Nanobody variants against a bacterial cyclophilin-like protein

A loop tryptophan, next to a proline, marks the site studied here on a bacterial cyclophilin-like domain-containing protein. Strands supply further aromatic side chains, and several charged residues complete the surface. The binder is a 120-residue nanobody. All structures are predicted, and every binding outcome comes from computed assessment of their interfaces rather than from measurement.

Target sequence: MKIQLSAGQTVLTATLLDNPTSRDFMALLPLTLTLKDYARTEKISDPPRKLSTEGAPPGSNASAGDITLYAPWGNLAIFYKDFGYASGLIPLGRIDSGVDMLAHLEGDVTFERIED

Starting nanobody: QWQLVESGGGLVQAGGSLRLSCTASGFTFSTYAMAWYRQTAGNEREWVAFIKSDGDTNYAKSVKGRFTISRDNAKNTVYLQMNSLKPEDTAVYYCATDSEDEDVAYEYHWGQGTPVTVSS

Structure prediction before any mutation:
């Protein structure tokens, strides 16, 4: 499943995993979220509703480029630096290329499904 | 300084109940999210339950429907009501709060832990 992230002139693509949480996120698209920096490792935003955690692992490792849901807070988290293990972290997918541009994204980002 | 003190752990039979408490000091409790984690020897701490400052709650799948997190802001206390306990719930339970330091991701303030043993 492929999606596009766009902010002004910046365009990134990502590949989503096929799990209940990623499918629930896909159902919200097209979606514009305001991304804010957290801990200089990730960009976060709250989805407009809670996403499904059905079948999710108890936690996962996060690396630069990972798109995740942090189940305790219910927020989307997109990593631009390696982090490591976090309990409650659910993998959704990965940025295909241009992860280094994530650190510089500010404000609104539009997520939309794209055709294969 | 920031202190979190858990209590209420102990030995309980499977199917039984326990209520854990965590009393906080050294910060403005009412504005922070609070969480419960648990840990068995040799394993990572596992998230159990989370309660936001507005009272919104989330639970790990393994405890949803059996455990209830709650808070009393007047007493600076967060609770975990654990019902229908199973042997696999045996762990040291930790109270945690989310750090407001935006420079360090997922660095929680932790209590000392309270042990819970569920026998069959």
């Amino acid at each position: 499943m492929k999606i596009q992230l766009s902010a002004g002139q910046t365009v990134l693509t990502a590949t989503l995993l096929d799990n209940p949480t990623s499918r629930d996120f896909m159902a919200l698209l097209p979606l514009t979220l305001t991304l804010k920096d957290y801990a200089r490792t990730e960009k976060i935003s709250d989805p407009p509703r809670k996403l499904s955690t059905e079948g999710a692992p108890p936690g996962s490792n996060a690396s630069a480029g990972d798109i995740t849901l942090y189940a305790p807070w219910g927020n989307l988290a997109i990593f631009y630096k390696d982090f490591g293990y976090a309990s409650g972290l659910i993998p959704l997918g990965r940025i295909d290329s241009g992860v280094d541009m994530l650190a510089h994204l500010e404000g609104d980002v539009t997520f939309e499904r794209i055709e294969d | 300084q920031w202190q979190l003190v858990e209590s209420g752990g102990g030995l309980v039979q499977a199917g039984g109940s326990l209520r854990l408490s965590c009393t906080a000091s050294g910060f403005t409790f009412s504005t922070y999210a609070m969480a419960w984690y648990r840990q068995t020897a040799g394993n990572e701490r596992e998230w159990v339950a989370f309660i936001k400052s507005d009272g919104d709650t989330n639970y790990a799948k393994s405890v949803k429907g059996r455990f209830t997190i709650s808070r009393d802001n007047a007493k600076n206390t967060v609770y975990l009501q654990m019902n229908s306990l199973k042997p696999e719930d045996t762990a040291v339970y930790y109270c945690a709060t989310d750090s407001e330091d935006e420079d360090v991701a997922y660095e929680y303030h932790w209590g000392q832990g309270t042990p819970v043993t569920v026998s069959s």

Numbering is sequential along each chain and follows no antibody scheme. In the starting model, CDR2 meets target Lys50, Pro72 and Trp73, while CDR3 reaches target Tyr38, Arg40, Glu42, Tyr70 and Phe83. Framework residues also take part. Each design adds one binder mutation to the reference, meaning the best design so far, initially the starting nanobody.

On the prediction for the first design, Ala105Pro in CDR3 would make binding weaker. The alanine rests against target Tyr38 and Phe83, whereas the proline variant cannot be placed reliably. Proline restricts the backbone and removes its amide hydrogen, which may disturb the loop.

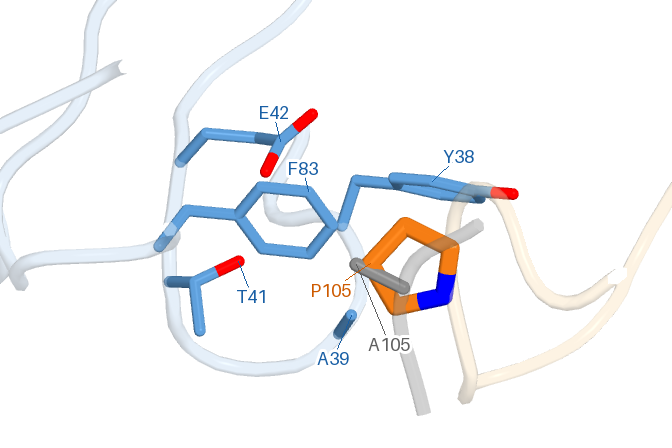
Ala105Pro, with the old side chain in gray, the new one in orange and target residues, including Tyr38 and Phe83, in blue. These views use one predicted model apiece and draw its polar contacts as dashes; only those that persist from model to model count as bonds in the text.

With Lys52Trp in CDR2, the binder is predicted to bind less tightly. The lysine lies along target Trp73 and hydrogen-bonds to its backbone. The variant's position is uncertain, but a rigid indole probably cannot reproduce this pairing of a flexible stem with a terminal donor.

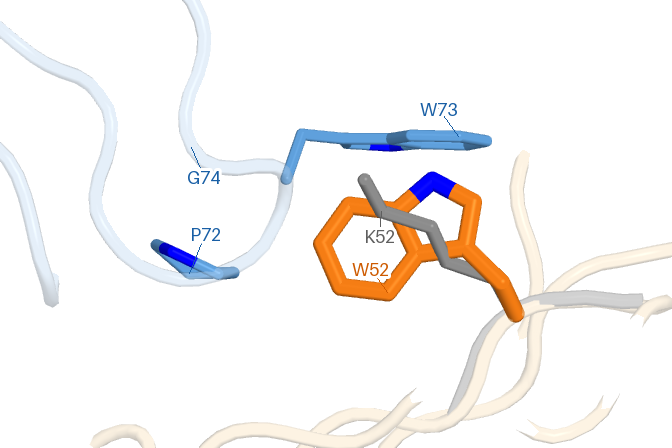
Lys52Trp, laid onto the reference pose, beside target Pro72, Trp73 and Gly74.

Tyr106Trp in CDR3 renders the modelled binder less potent at binding. The tyrosine hydrogen-bonds to target Glu42 and nestles among target Tyr70, Phe79 and Phe83. No dependable complex emerges with tryptophan, which may be too large for this space.

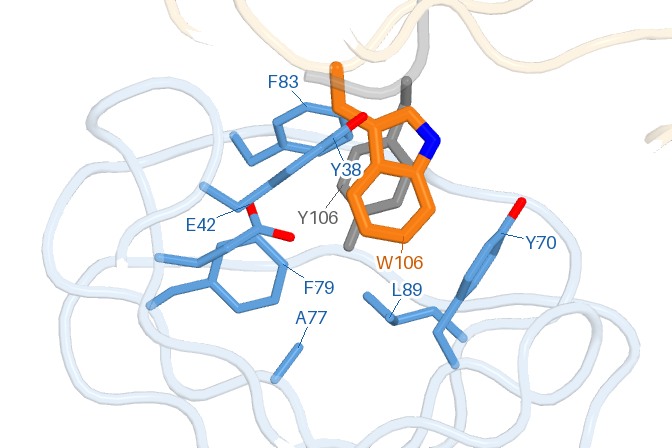
Tyr106Trp with target Glu42, Tyr70, Phe79 and Phe83.

Tyr106Val would also weaken predicted binding. Its contacts are unresolved, but a short, branched side chain offers neither a ring for the target's aromatic cluster nor a hydroxyl for target Glu42.

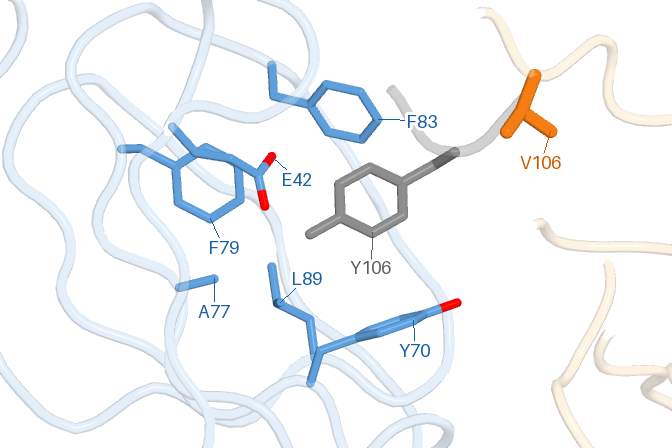
Tyr106Val, laid onto the reference pose, near target Glu42, Tyr70 and Phe83.

With Asn58Phe in CDR2, the binder appears in the model to bind less tightly. The asparagine hydrogen-bonds to target Lys50 and the backbone of target Pro72. A phenyl ring can form neither bond, which may explain why the variant has no well-defined placement.

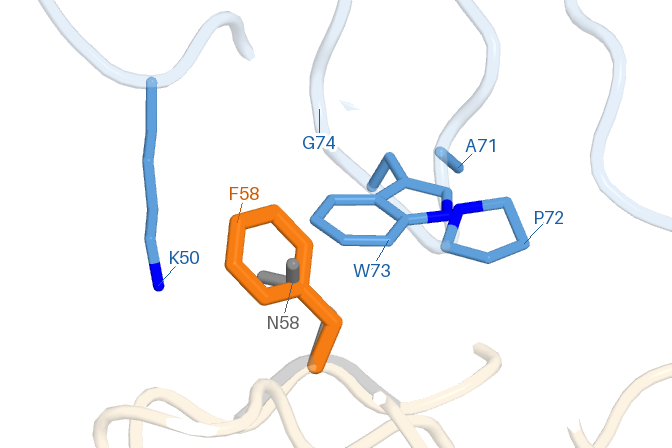
Asn58Phe, laid onto the reference pose, near target Lys50 and Pro72.

Lys52Tyr lowers the binder's expected binding potency. As with tryptophan, the docking is uncertain. Both results suggest that an aromatic ring is a poor substitute for a lysine that reaches both the side chain and the backbone of target Trp73.

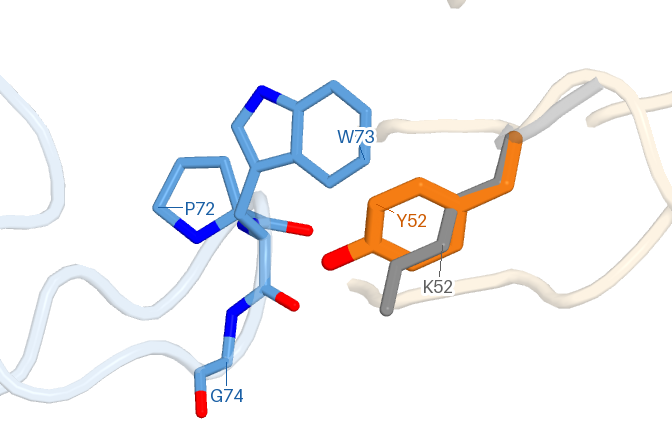
Lys52Tyr, laid onto the reference pose, beside target Pro72, Trp73 and Gly74.

As computed, Asn58Tyr would make binding weaker. Tyrosine can hydrogen-bond, yet this variant also lacks a reliable pose. The compact shape of the asparagine amide probably matters for bridging target Lys50 and Pro72.

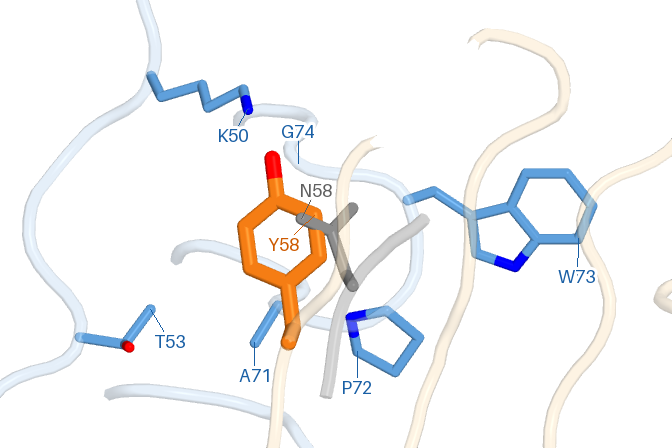
Asn58Tyr with target Lys50, Pro72 and Trp73.

With Tyr106Asn, the binder is expected to hold the target less tightly. The model leaves the new contacts in doubt. Asparagine is polar, but is probably too short to fill the aromatic cluster and reach target Glu42 as tyrosine does.

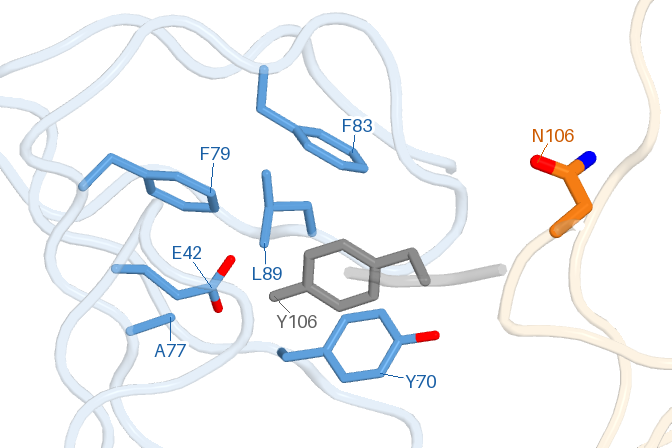
Tyr106Asn, laid onto the reference pose, near target Glu42, Tyr70 and Phe79.

Tyr106Phe renders the binder less potent in predicted binding. Only the hydroxyl is removed, yet the complex becomes uncertain, which points to a role for the hydrogen bond to target Glu42. The starting nanobody remains the reference.

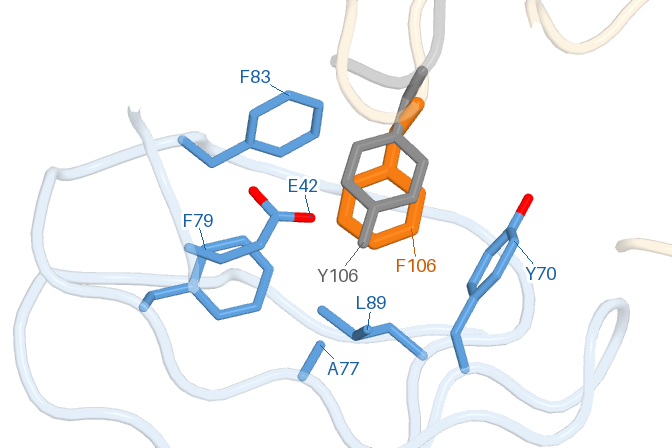
Tyr106Phe with target Glu42, Tyr70, Phe79 and Phe83.

On the next prediction, Asp98His in CDR3 would make binding stronger. The aspartate hydrogen-bonds to target Trp73, while the histidine bonds to target Tyr38. Binder Glu100 now leans on that tryptophan, and binder Asp103 loses its salt bridge to target Arg40. A largely neutral ring may suit these aromatic neighbours better than a carboxylate does. This design becomes the reference.

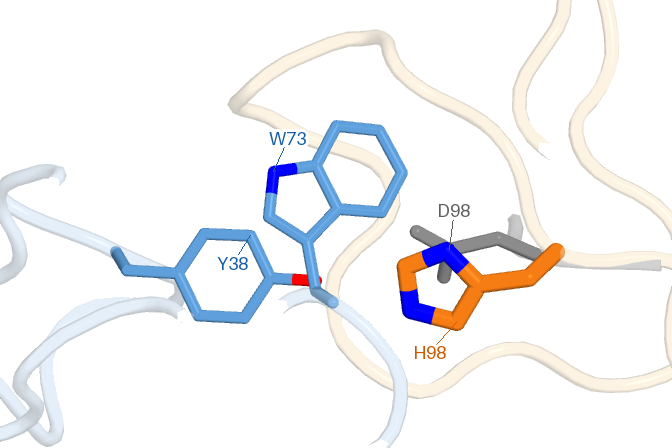
Asp98His with target Tyr38 and Trp73.

With Ala33Met in CDR1, the binder is predicted to bind more tightly. In the reference, alanine only grazes target Trp73, whereas the longer methionine packs against it. Binder Tyr106 gains contact with that tryptophan and a hydrogen bond to target Asn75, and binder Asp103 recovers its salt bridge, although the binder's Glu100 contact disappears. Filling a gap may help CDR3 settle. The new reference carries both Asp98His and Ala33Met.

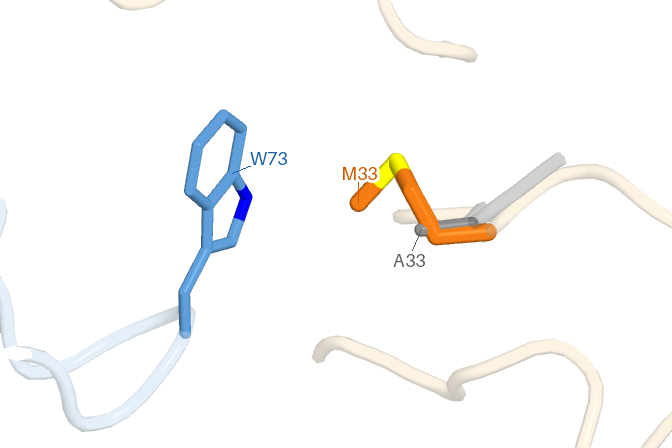
Ala33Met with target Trp73.

Tyr108Phe in CDR3 renders the modelled binder far less potent at binding. In the reference, this tyrosine hydrogen-bonds to target Tyr70 and Trp73. Without its hydroxyl no trustworthy pose is found, suggesting that those bonds anchor the loop.

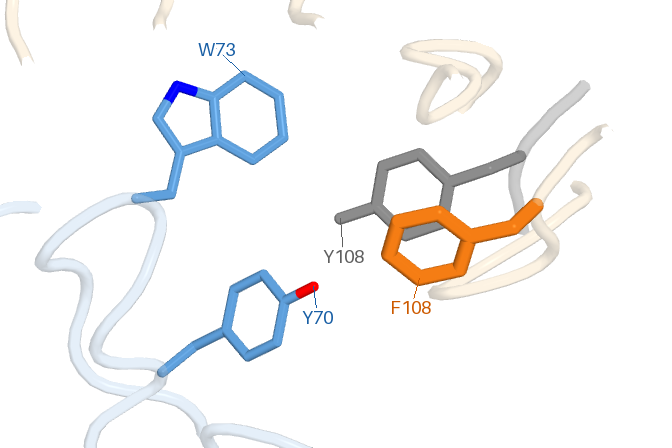
Tyr108Phe with target Tyr70 and Trp73.

Ala105Lys would make predicted binding much weaker. Alanine fits against target Tyr38 and Phe83, but lysine finds no consistent partner. Binder Asp103 loses its salt bridge, and binder Tyr106 no longer packs against target Glu42 or Trp73. A long, charged side chain seems to unsettle the surrounding loop.

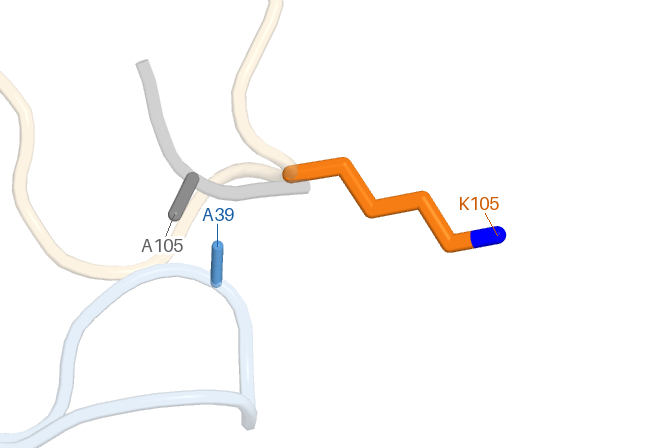
Ala105Lys near target Ala39, with the reference binder laid onto the new pose.

With Asp103Lys in CDR3, the binder is computed to bind far less tightly. The aspartate pairs with target Arg40, and the lysine variant cannot be docked with confidence. Since Asp98His was favored despite losing this bridge, repulsion between like charges may add to the penalty.

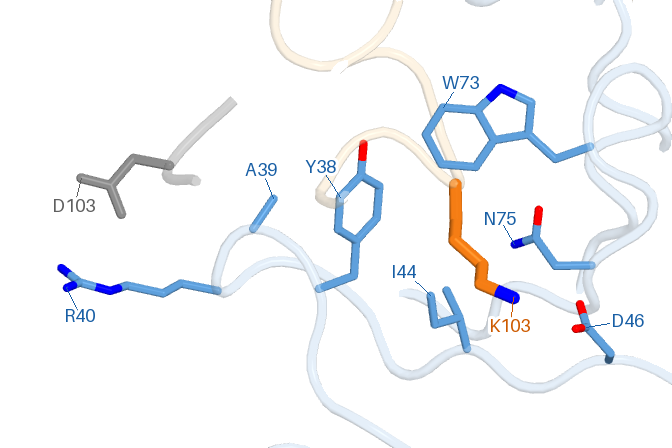
Asp103Lys, laid onto the reference pose, near target Tyr38, Ala39 and Arg40.

Tyr106Thr sharply reduces expected binding potency. In this reference, the tyrosine touches target Tyr38, Tyr70, Trp73 and Phe83 and hydrogen-bonds to target Glu42 and Asn75. The variant's arrangement is unclear, but threonine's hydroxyl probably sits too near the backbone to reach the same partners.

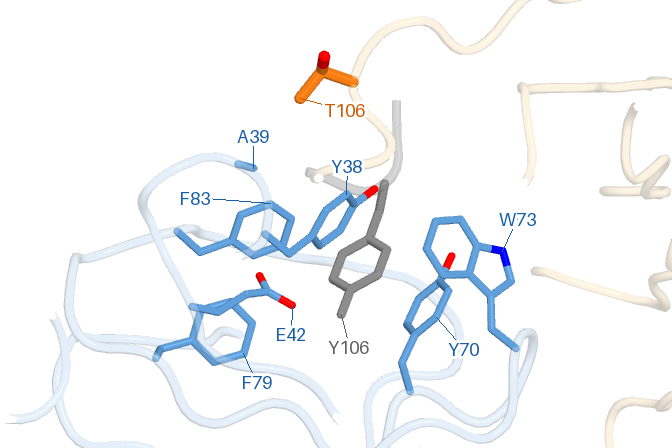
Tyr106Thr, laid onto the reference pose, near target Tyr38, Glu42, Tyr70 and Trp73.

According to the model, Ala105Val would make binding weaker. Valine keeps the contact with target Tyr38 but loses target Phe83, and the bridge from binder Asp103 to target Arg40 breaks. Together with proline and lysine, this suggests there is little room for more than a methyl group. The reference is unchanged.

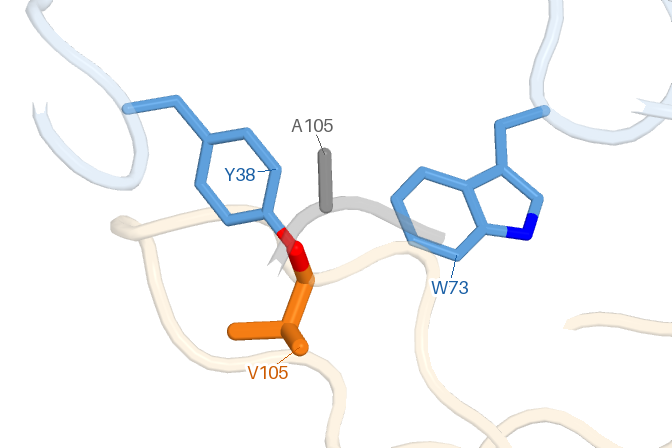
Ala105Val near target Tyr38 and Trp73, with the reference binder laid onto the new pose.

With Phe50Ile in CDR2, the binder is predicted to bind much more tightly. Phenylalanine contacts target Pro72 and Trp73, while isoleucine retains only the proline, so the contacts alone do not explain the gain. The smaller side chain may relieve crowding around the tryptophan. The mutation joins the reference.

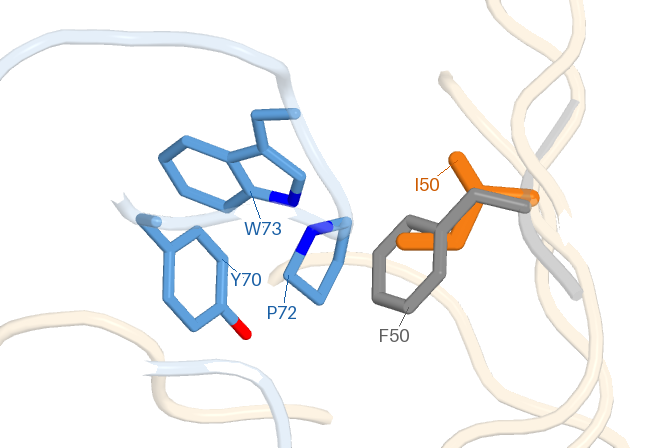
Phe50Ile with target Tyr70, Pro72 and Trp73.

Tyr106Arg renders the binder far less potent in computed binding. Arginine keeps the backbone hydrogen bond to target Tyr38, lies against target Tyr70 and Phe83, and forms a salt bridge with target Glu42. However, it loses packing with target Tyr38, Glu42 and Trp73 and the bond to target Asn75. Charge pairing apparently cannot replace the tyrosine's fit, and the mutation is not kept.

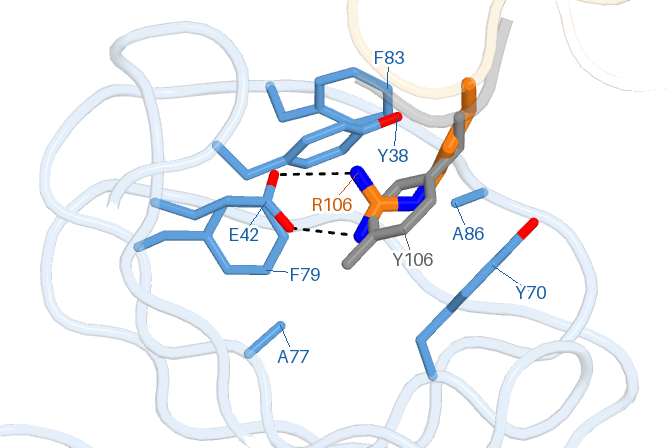
Tyr106Arg with target Tyr38, Glu42, Tyr70 and Phe83.

The best design overall combines Ala33Met, Phe50Ile and Asp98His. Its interface is modelled with confidence, and its predicted binding is far stronger than that of the start.

Final nanobody: QWQLVESGGGLVQAGGSLRLSCTASGFTFSTYMMAWYRQTAGNEREWVAIIKSDGDTNYAKSVKGRFTISRDNAKNTVYLQMNSLKPEDTAVYYCATHSEDEDVAYEYHWGQGTPVTVSS

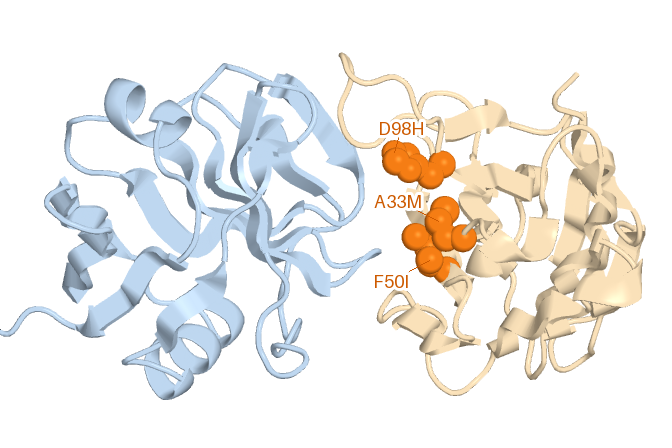
The final complex, with the target in pale blue, the binder in pale orange and side chains that differ from the start as orange spheres.

The predictions favor a binder that meets this aromatic surface with well-placed hydrogen bonds. In CDR3, they favor Tyr106 for target Glu42, Asn75 and the surrounding rings, Tyr108 for target Tyr70 and Trp73, and His98 for target Tyr38 and Trp73. They also prefer a small Ala105 and an acidic Asp103 facing target Arg40. Near the target's tryptophan loop, the preferred binder residues are Lys52 and Asn58 for backbone hydrogen bonds, with aliphatic Ile50 and Met33, although the methionine is not among the final model's direct contacts.

Binder Asp56 and Thr57 engage target Lys50, and framework Tyr37, Glu44, Trp47 and Lys61 extend the interface, but none of these is varied here. The predictions argue against aromatic side chains at binder positions 52 and 58, anything larger than alanine at 105, a positive charge at 103, and replacing the tyrosine at 106 or 108, even with phenylalanine.